# Design review: a nanobody against a DUF4123 domain-containing protein

The target is a DUF4123 domain-containing protein from Xanthomonadaceae, possibly one domain of a longer chain. The binder is a nanobody, and both chains are numbered sequentially.

Target sequence: MIDPALLERLRGVAFDGAATARDGVFAVLDGAMVERLPARLAVSGCEYSCLFSGALDPLLEEAAPHLVRLRADDPFGETVLRQGWNDHWGIVLHAGPGMGLYEVRQHLRRHLRVLDAEGRAMFFRFYDPRVFRLVIPQLERQARRDFFGPIRRFVVEDERPDTVLCFESNGALQGRAVALSPATLDTA

Starting nanobody: DVQLVESGGGLVQAGGSLRLSCAASGFTRGYPNSYWGRQAPGKGREWVSGIDALGGDTAYASSVKGRFTISRDNAKNTLYLQMNNLKPEDTALYYCVKSLLPLPLVALGGDALTYWGQGTQVTVSS

Computed backbone of the complex, before any changes:
């Protein structure tokens, strides 16, 4: 759970309209980390869709990743940042103009498995921020471009609770660290 | 916390079969990828088999392909390795691994991302 003193800065990084005024803001939430995620989404008023398809076992559906479109004024988006940040609820992303929930879902679904060096496909929990920040820097450049596709930015928890990692489609492999507290920047 | 306990090892004659089980306790809802590894005496650890978190895709080391079958029962939170046509070179300590990471990055995980069993001994006599 994020320190309440840092929440306004976090909200700015997640939603700031000047940098993303034409981009949609989405979250991929991990049903394994968010209790009763499908039920909470059903009453949220948000656009959302499960990333898995077909008839699902109820336990699998509860634990499945869900894509949610967020708006800065939505109560559910506030809940995600206030309660979920630093508790591994998921990741936030910014998709380019014209990318709705369906188009983002179809892109993300193509990346639920990743091939290892021997061509074996394994489930890739990219929406878990602990997995995301370890795996994304390991991708070679073309694989990283393919993973981003229409997504311009991922906003992800760092191990440090007062820091956010921003991964840009045209940016550094390790992402860019954004301090949520100004006091951490005064010593150089 | 999650614990992984292997069972089903033992002494078997060449050509025989064993079924290993790995029971998880301290349940995690993360749906990790699951793997079997083995370590023969005096040798490094060798990857044997993996099954992805959703049970759709399986993979095998070339030395065991066609003889070993990985499977799991999500309701029982149990991973299996059916080993057929066993050979003396299959003698090893067999251990299960559950990880939120895909296979090439498993060693990078911390306790929250990767869980290791202690192993069960398989000995194949000639």
């Amino acid at each position: 759970m994020i320190d309440p003193a840092l929440l306004e800065r976090l909200r700015g990084v997640a939603f700031d309209g000047a940098a993303t005024a034409r981009d949609g803001v989405f979250a991929v939430l991990d049903g394994a980390m968010v209790e009763r995620l499908p039920a909470r989404l059903a009453v949220s008023g948000c656009e959302y869709s499960c990333l898995f398809s077909g008839a699902l076992d109820p336990l699998l559906e509860e634990a499945a990743p869900h894509l949610v479109r967020l708006r800065a004024d939505d109560p559910f988006g506030e809940t995600v940042l206030r309660q979920g940040w630093n508790d591994h609820w998921g990741i936030v992303l910014h998709a380019g103009p014209g990318m709705g929930l369906y188009e983002v879902r179809q892109h993300l679904r193509r990346h639920l498995r990743v091939l290892d060096a021997e061509g074996r496909a394994m489930f890739f929990r990219f929406y878990d921020p602990r997995v995301f920040r370890l795996v994304i820097p390991q991708l070679e450049r073309q694989a990283r471009r393919d993973f981003f596709g229409p997504i311009r930015r991922f906003v992800v928890e760092d191990e440090r609770p007062d820091t956010v990692l921003c991964f840009e489609s045209n940016g550094a492999l390790q992402g860019r660290a954004v301090a949520l507290s100004p006091a951490t920047l005064d010593t150089a | 916390d999650v614990q992984l306990v292997e069972s089903g090892g033992g002494l078997v004659q060449a050509g025989g079969s064993l079924r290993l089980s790995c029971a998880a306790s301290g349940f995690t809802r993360g749906y990790p990828n699951s793997y079997w590894g083995r370590q023969a005496p005096g040798k490094g650890r060798e990857w044997v088999s993996g099954i992805d978190a959703l049970g759709g895709d399986t993979a095998y080391a070339s030395s065991v392909k066609g003889r070993f079958t990985i499977s799991r029962d999500n309701a029982k939170n149990t991973l299996y390795l059916q080993m057929n046509n066993l050979k003396p070179e299959d003698t090893a300590l067999y251990y299960c691994v559950k990880s939120l990471l895909p296979l090439p990055l498993v060693a990078l995980g911390g306790d929250a991302l990767t869980y290791w069993g202690q192993g069960t001994q398989v000995t194949v006599s000639s």

Nothing here was tested at the bench: the structures and the effects on binding are all computed predictions.

In the starting model, three binder loops covered a surface that mixed greasy residues with arginines. From CDR1, R29, Y31 and N33 reached target residues A32, L60 and F123. From CDR2, D52 and D57 paired with target R113, while L54 lay against F52 and F123. The long, leucine-rich CDR3 ran from strand residues V114 and D116 to helix residues R130, V131, L134 and V135. Framework W47 rested on R120. This design was the first parent.

## N33D

N33 sat in CDR1, lying against target M122 and F123, with its side chain hydrogen-bonded to the backbone of F123. The mutation swapped its neutral amide for a negatively charged acid. The mutant took a large predicted loss, so the parent stayed. The model did not place D33 with confidence; perhaps a charge sat poorly beside two greasy residues with nothing else changed.

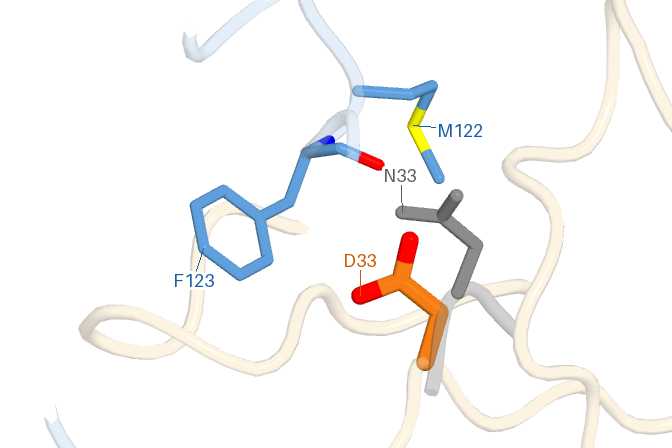
Close-up of N33D with target residues M122 and F123 in blue, the old side chain in gray and the new one in orange. Each close-up shows one of several predicted models, with close polar atoms joined by dashes; only those that persist from model to model count as bonds in the text.

## G30D and N33D

This mutant repeated N33D and added G30D. G30, also in CDR1, only grazed target A32 and R125, while N33 held its contacts with M122 and F123. Again the predicted loss was large, and the parent was kept. Neither aspartate was placed reliably, so the model showed no pairing with R125 that might have offset the added charge.

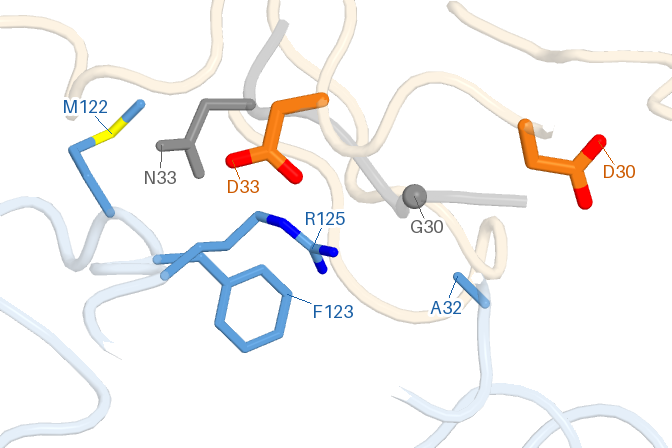
Close-up of N33D and G30D near target residues A32, M122, F123 and R125.

## P102G

P102, in CDR3, rested on target V114. Glycine removed the side chain at that point. The result was a large predicted loss, and the parent carried on. The new loop position was uncertain, but glycine offers no greasy surface and is more flexible than proline, which probably hurt.

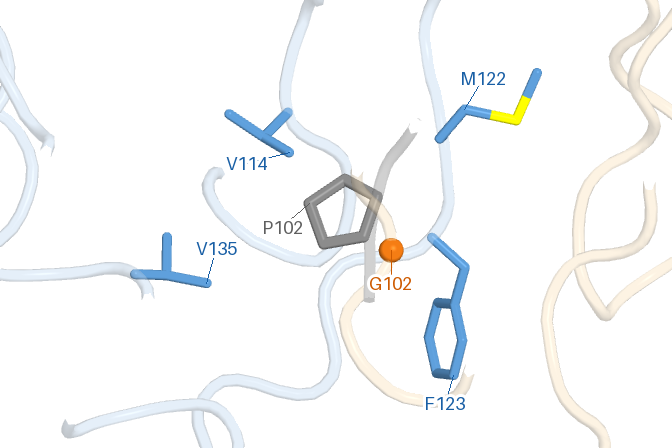
Close-up of P102G, laid onto the earlier design's pose, near target residues V114, M122, F123 and V135.

## L100I

L100, near the start of CDR3, lay against target R125. Isoleucine has the same size and greasiness, with its branch moved closer to the backbone. Even so, the model predicted a large loss, and the parent was unchanged. I100 had no dependable placement, and the contacts do not explain so strong an effect.

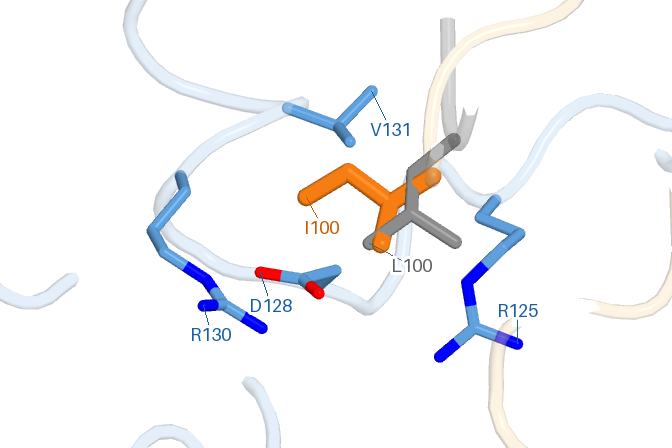
Close-up of L100I near target residues R125, D128, R130 and V131.

## L101Y

The neighboring L101 packed against V131 and L134 on a target helix. Tyrosine brought a larger, aromatic side chain with a polar hydroxyl. A large predicted loss followed, leaving the parent in place. Y101 was not confidently positioned; its extra bulk or polarity may have suited this greasy spot less well than leucine.

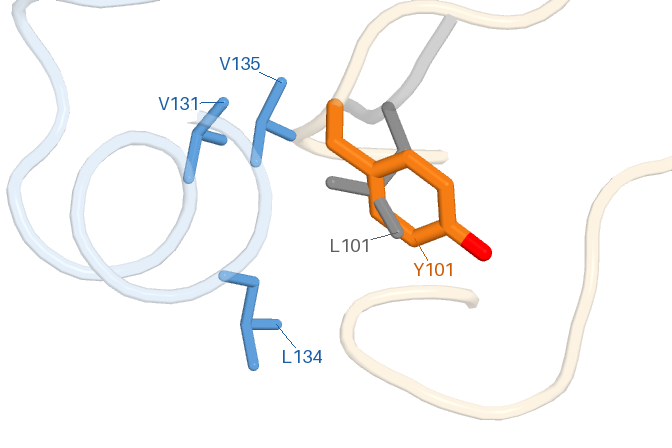
Close-up of L101Y near target residues V131, L134 and V135.

## R29L, L101T and P104M

Three mutations came together. R29 in CDR1 used its side chain to hydrogen-bond the backbone of target G31 and A32; L101 packed on V131 and L134; P104 in CDR3 lay against D116. The mutant showed a predicted loss, plain but not among the largest, and the parent remained. None of the new side chains was placed with confidence. Leucine cannot make arginine's hydrogen bonds, and threonine is smaller and more polar than leucine, but the shares of blame cannot be separated.

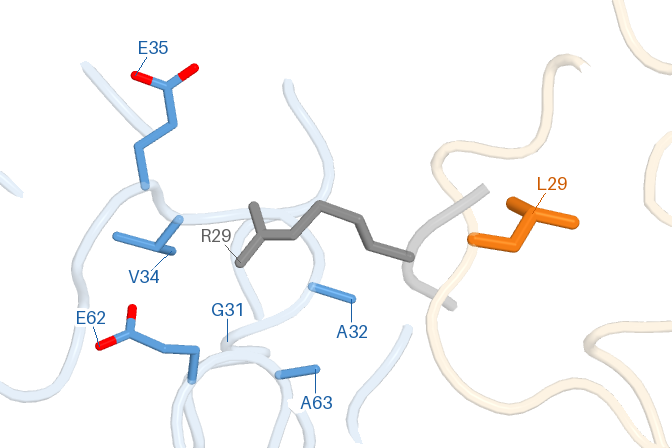
Close-up of R29L, laid onto the earlier design's pose, near target residues A32, V34, E62 and A63.

## D52W and A112W

D52 in CDR2 formed a salt bridge with target R113 and lay against M122. A112, late in CDR3, had no lasting target contact. Both became tryptophan. The outcome was a clear predicted loss, so neither mutation was retained. Both new side chains were poorly resolved. Tryptophan cannot replace the charge pairing with R113, though the bulk added at 112 may have mattered as well.

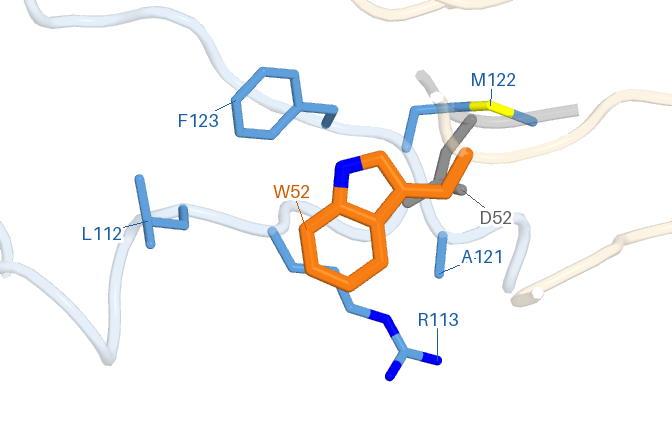
Close-up of D52W near target residues R113, A121, M122 and F123.

## N33D and G55L

N33D returned, this time with G55L in CDR2. N33 still contacted M122 and F123, while G55 had no steady contact with the target. This mutant gave a predicted gain and became the new parent. D33 now formed a salt bridge with target R125, and L55 settled against F52, L60 and F123. D52 lost its salt bridge with R113. Since N33D alone had fared badly, G55L or the pairing probably made the difference, likely through added greasy contact; G55L was never tested alone.

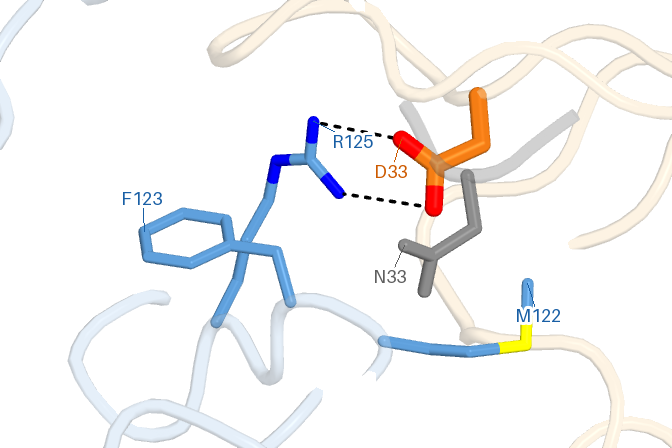
Close-up of N33D near target residues M122, F123 and R125.

## A53L, L100M and L103M

In the new parent, A53 in CDR2 made slight contact with target R125, L100 brushed R125, D128, R130 and V131, and L103 lightly met M122. Changing all three brought a large predicted loss, and the parent stood. M100 gained a firmer contact with R130, but L53 and M103 held nothing steadily. Elsewhere, R29 lost M33 and Y31 lost its backbone hydrogen bond to R125. The disturbed CDR1 contacts may have contributed, but no single mutation can be blamed.

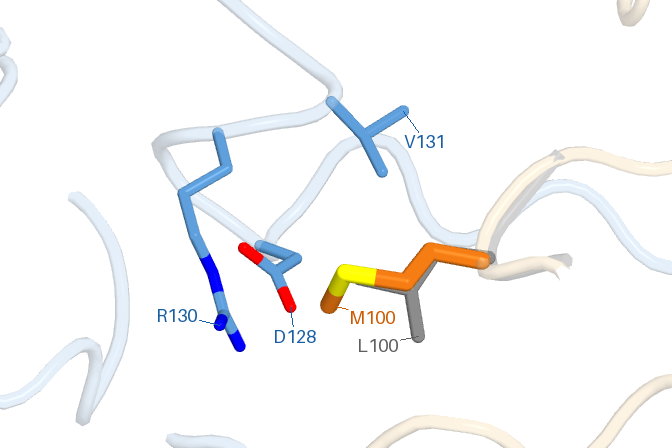
Close-up of L100M near target residues D128, R130 and V131.

## P102M

P102 now packed against V114, M122 and F124. Methionine kept the position greasy but replaced proline's rigid ring with a long, flexible chain. This too was a large predicted loss, and the parent was retained. M102 had no trustworthy placement. As glycine had also failed here in prediction, proline's stiffness may be what matters.

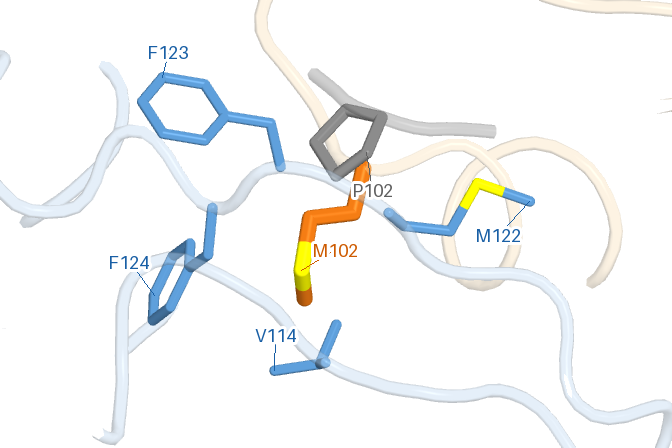
Close-up of P102M near target residues V114, M122, F123 and F124.

## G30D, L55I and L105A

G30 touched target A32 and M33 only lightly. L55 packed on F52, L60 and F123, and L105 in CDR3 covered V114, F124 and V135. The combined mutant suffered a large predicted loss, and the parent was not replaced. All three new residues were uncertainly placed. Alanine is much smaller than leucine, so lost greasy contact at 105 is a plausible cause, though not an isolated one.

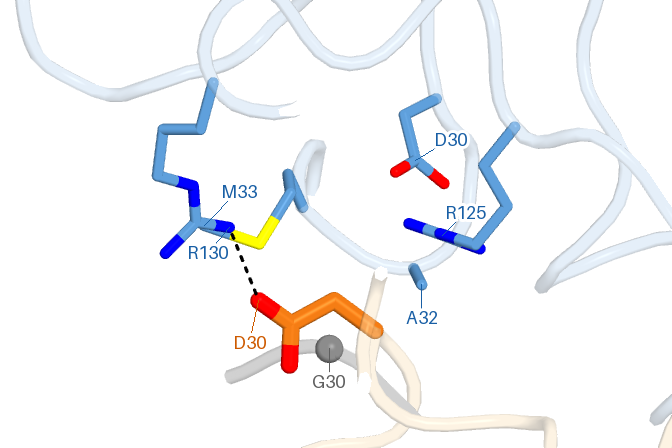
Close-up of G30D near target residues A32, M33, R125 and R130.

## G30D

Here G30D was made alone, from the same parent, in which G30 had only weak contact with A32 and M33. The model predicted a gain, and the mutant became the parent. D30 formed a salt bridge with target R130, opposite charges being the likely reason. This result also shifts suspicion for the preceding loss toward L55I, L105A or their combination with G30D.

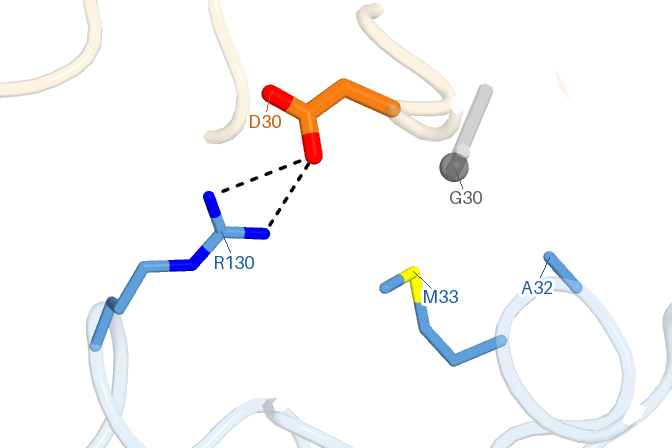
Close-up of G30D near target residues A32, M33 and R130.

## L100R and L103N

L100 still brushed R125, D128, R130 and V131, while L103 now packed on M122. Arginine and asparagine made both positions polar. A large predicted loss resulted, and the parent held. Neither replacement was confidently placed. R100 would bring positive charge near two target arginines, and N103 would offer M122 a less greasy partner; either could have contributed.

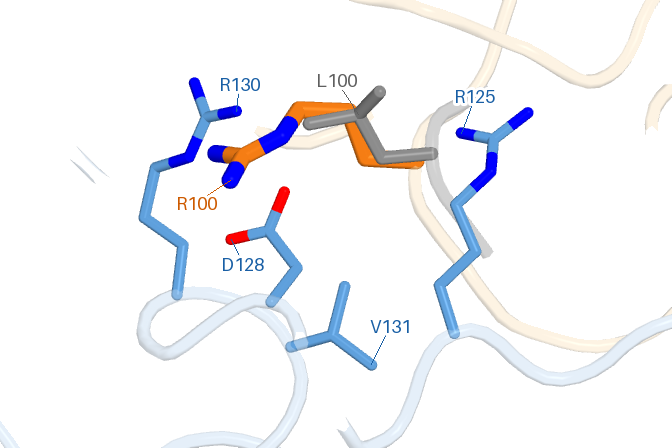
Close-up of L100R, laid onto the earlier design's pose, near target residues R125, D128, R130 and V131.

## V106I, G109F and A112R

These mutations lay in the later part of CDR3. V106 had no steady target contact, and G109 and A112 only skimmed L134. Together they produced a predicted gain and a new parent. F109 packed on L134, V135 and Q138, and R112 on L134, while I106 still held nothing. L105 lost V114, and L108 lost its contacts with Q138. The broad aromatic surface of F109 is a likely contributor, but the three were not separated.

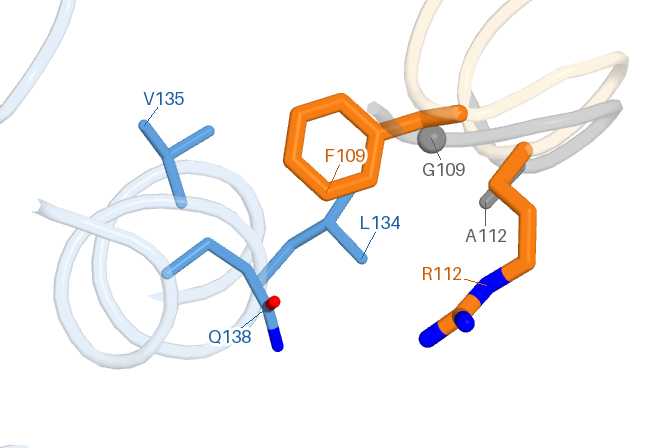
Close-up of G109F and A112R near target residues L134, V135 and Q138.

## D33W and P104M

D33 held its salt bridge with target R125, and P104 packed on V114, L115, D116 and M122. Replacing both led to a large predicted loss, so the parent was kept. W33 packed on M122 and F123 and hydrogen-bonded the backbone of F123, but could not replace the charge pairing. M104 lost M122. Y31 also lost its contacts with A32 and R125, and L101 lost L134. The lost salt bridge is a reasonable suspect, not a proven one.

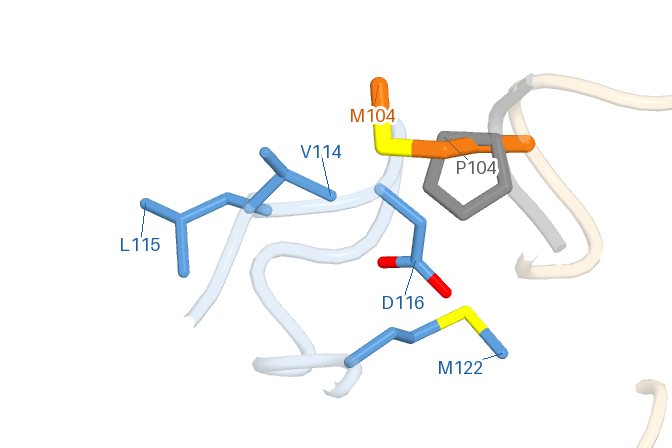
Close-up of P104M near target residues V114, L115, D116 and M122.

## Y31R, A53K and L100D

Y31 packed on target A32 and hydrogen-bonded R125 through its backbone; A53 and L100 made only light contacts. The triple mutant gave a large predicted loss and was not carried forward. R31 sat near R130, and D100 near D128, each facing like charge. K53 still just grazed R125. D52 gained a salt bridge with R125, but D30 lost its own with R130. Repulsion probably contributed.

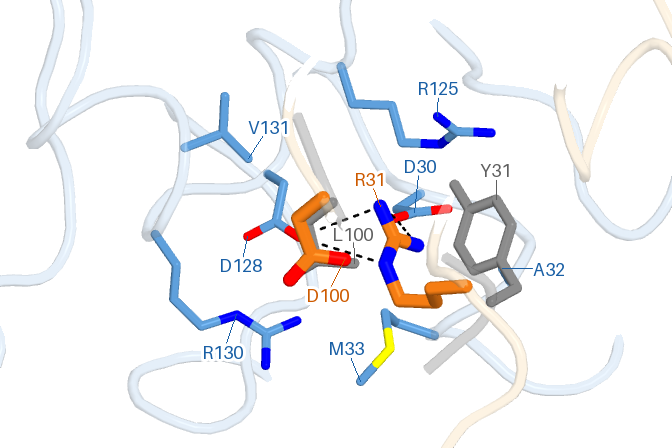
Close-up of Y31R and L100D near target residues R125, D128, R130 and V131.

## The final design

The best design was therefore the parent carrying G30D, N33D, G55L, V106I, G109F and A112R. It showed a large predicted gain over the start, with moderate confidence in its modelled interface.

Final nanobody: DVQLVESGGGLVQAGGSLRLSCAASGFTRDYPDSYWGRQAPGKGREWVSGIDALLGDTAYASSVKGRFTISRDNAKNTLYLQMNNLKPEDTALYYCVKSLLPLPLIALFGDRLTYWGQGTQVTVSS

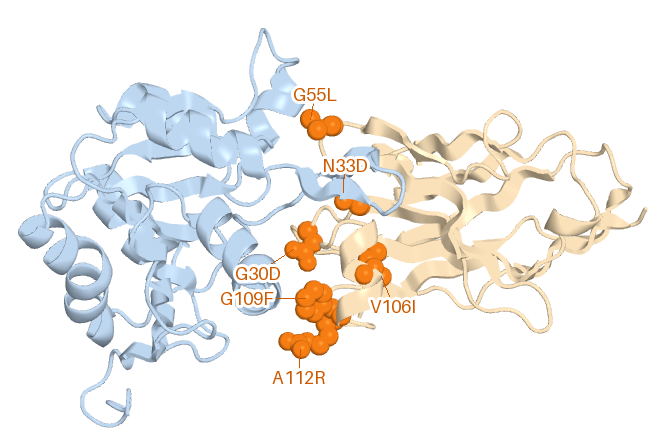
The whole final complex, with the target in pale blue, the binder in pale orange and the side chains that differ from the start as orange spheres.

## What this target wants from a binder

The predictions favor acidic side chains in CDR1 facing the target's arginines. D30 pairing with R130 has the clearest support, because G30D gained alone. D33 pairing with R125 appeared in a gain only alongside L55; N33D without G55L lost. D57 kept its pairing with R113 in the final model.

They also favor greasy side chains in CDR2: L54 and L55 cover F52 and L60. In CDR3, leucine is the safest choice at 100 and 101, where L100I and L101Y each lost alone. Proline is favored at 102, since both glycine and methionine lost there. Keeping L103, P104 and L105 is prudent, although their replacements were tested only in combinations. F109 and R112 look useful against L134, with credit still shared with I106.

What to avoid, on this evidence, is positive charge near R125 and R130, negative charge near D128, and small or polar replacements where CDR3 leucines meet greasy residues. Some of these warnings rest on combined mutations, so testing them singly would be worthwhile.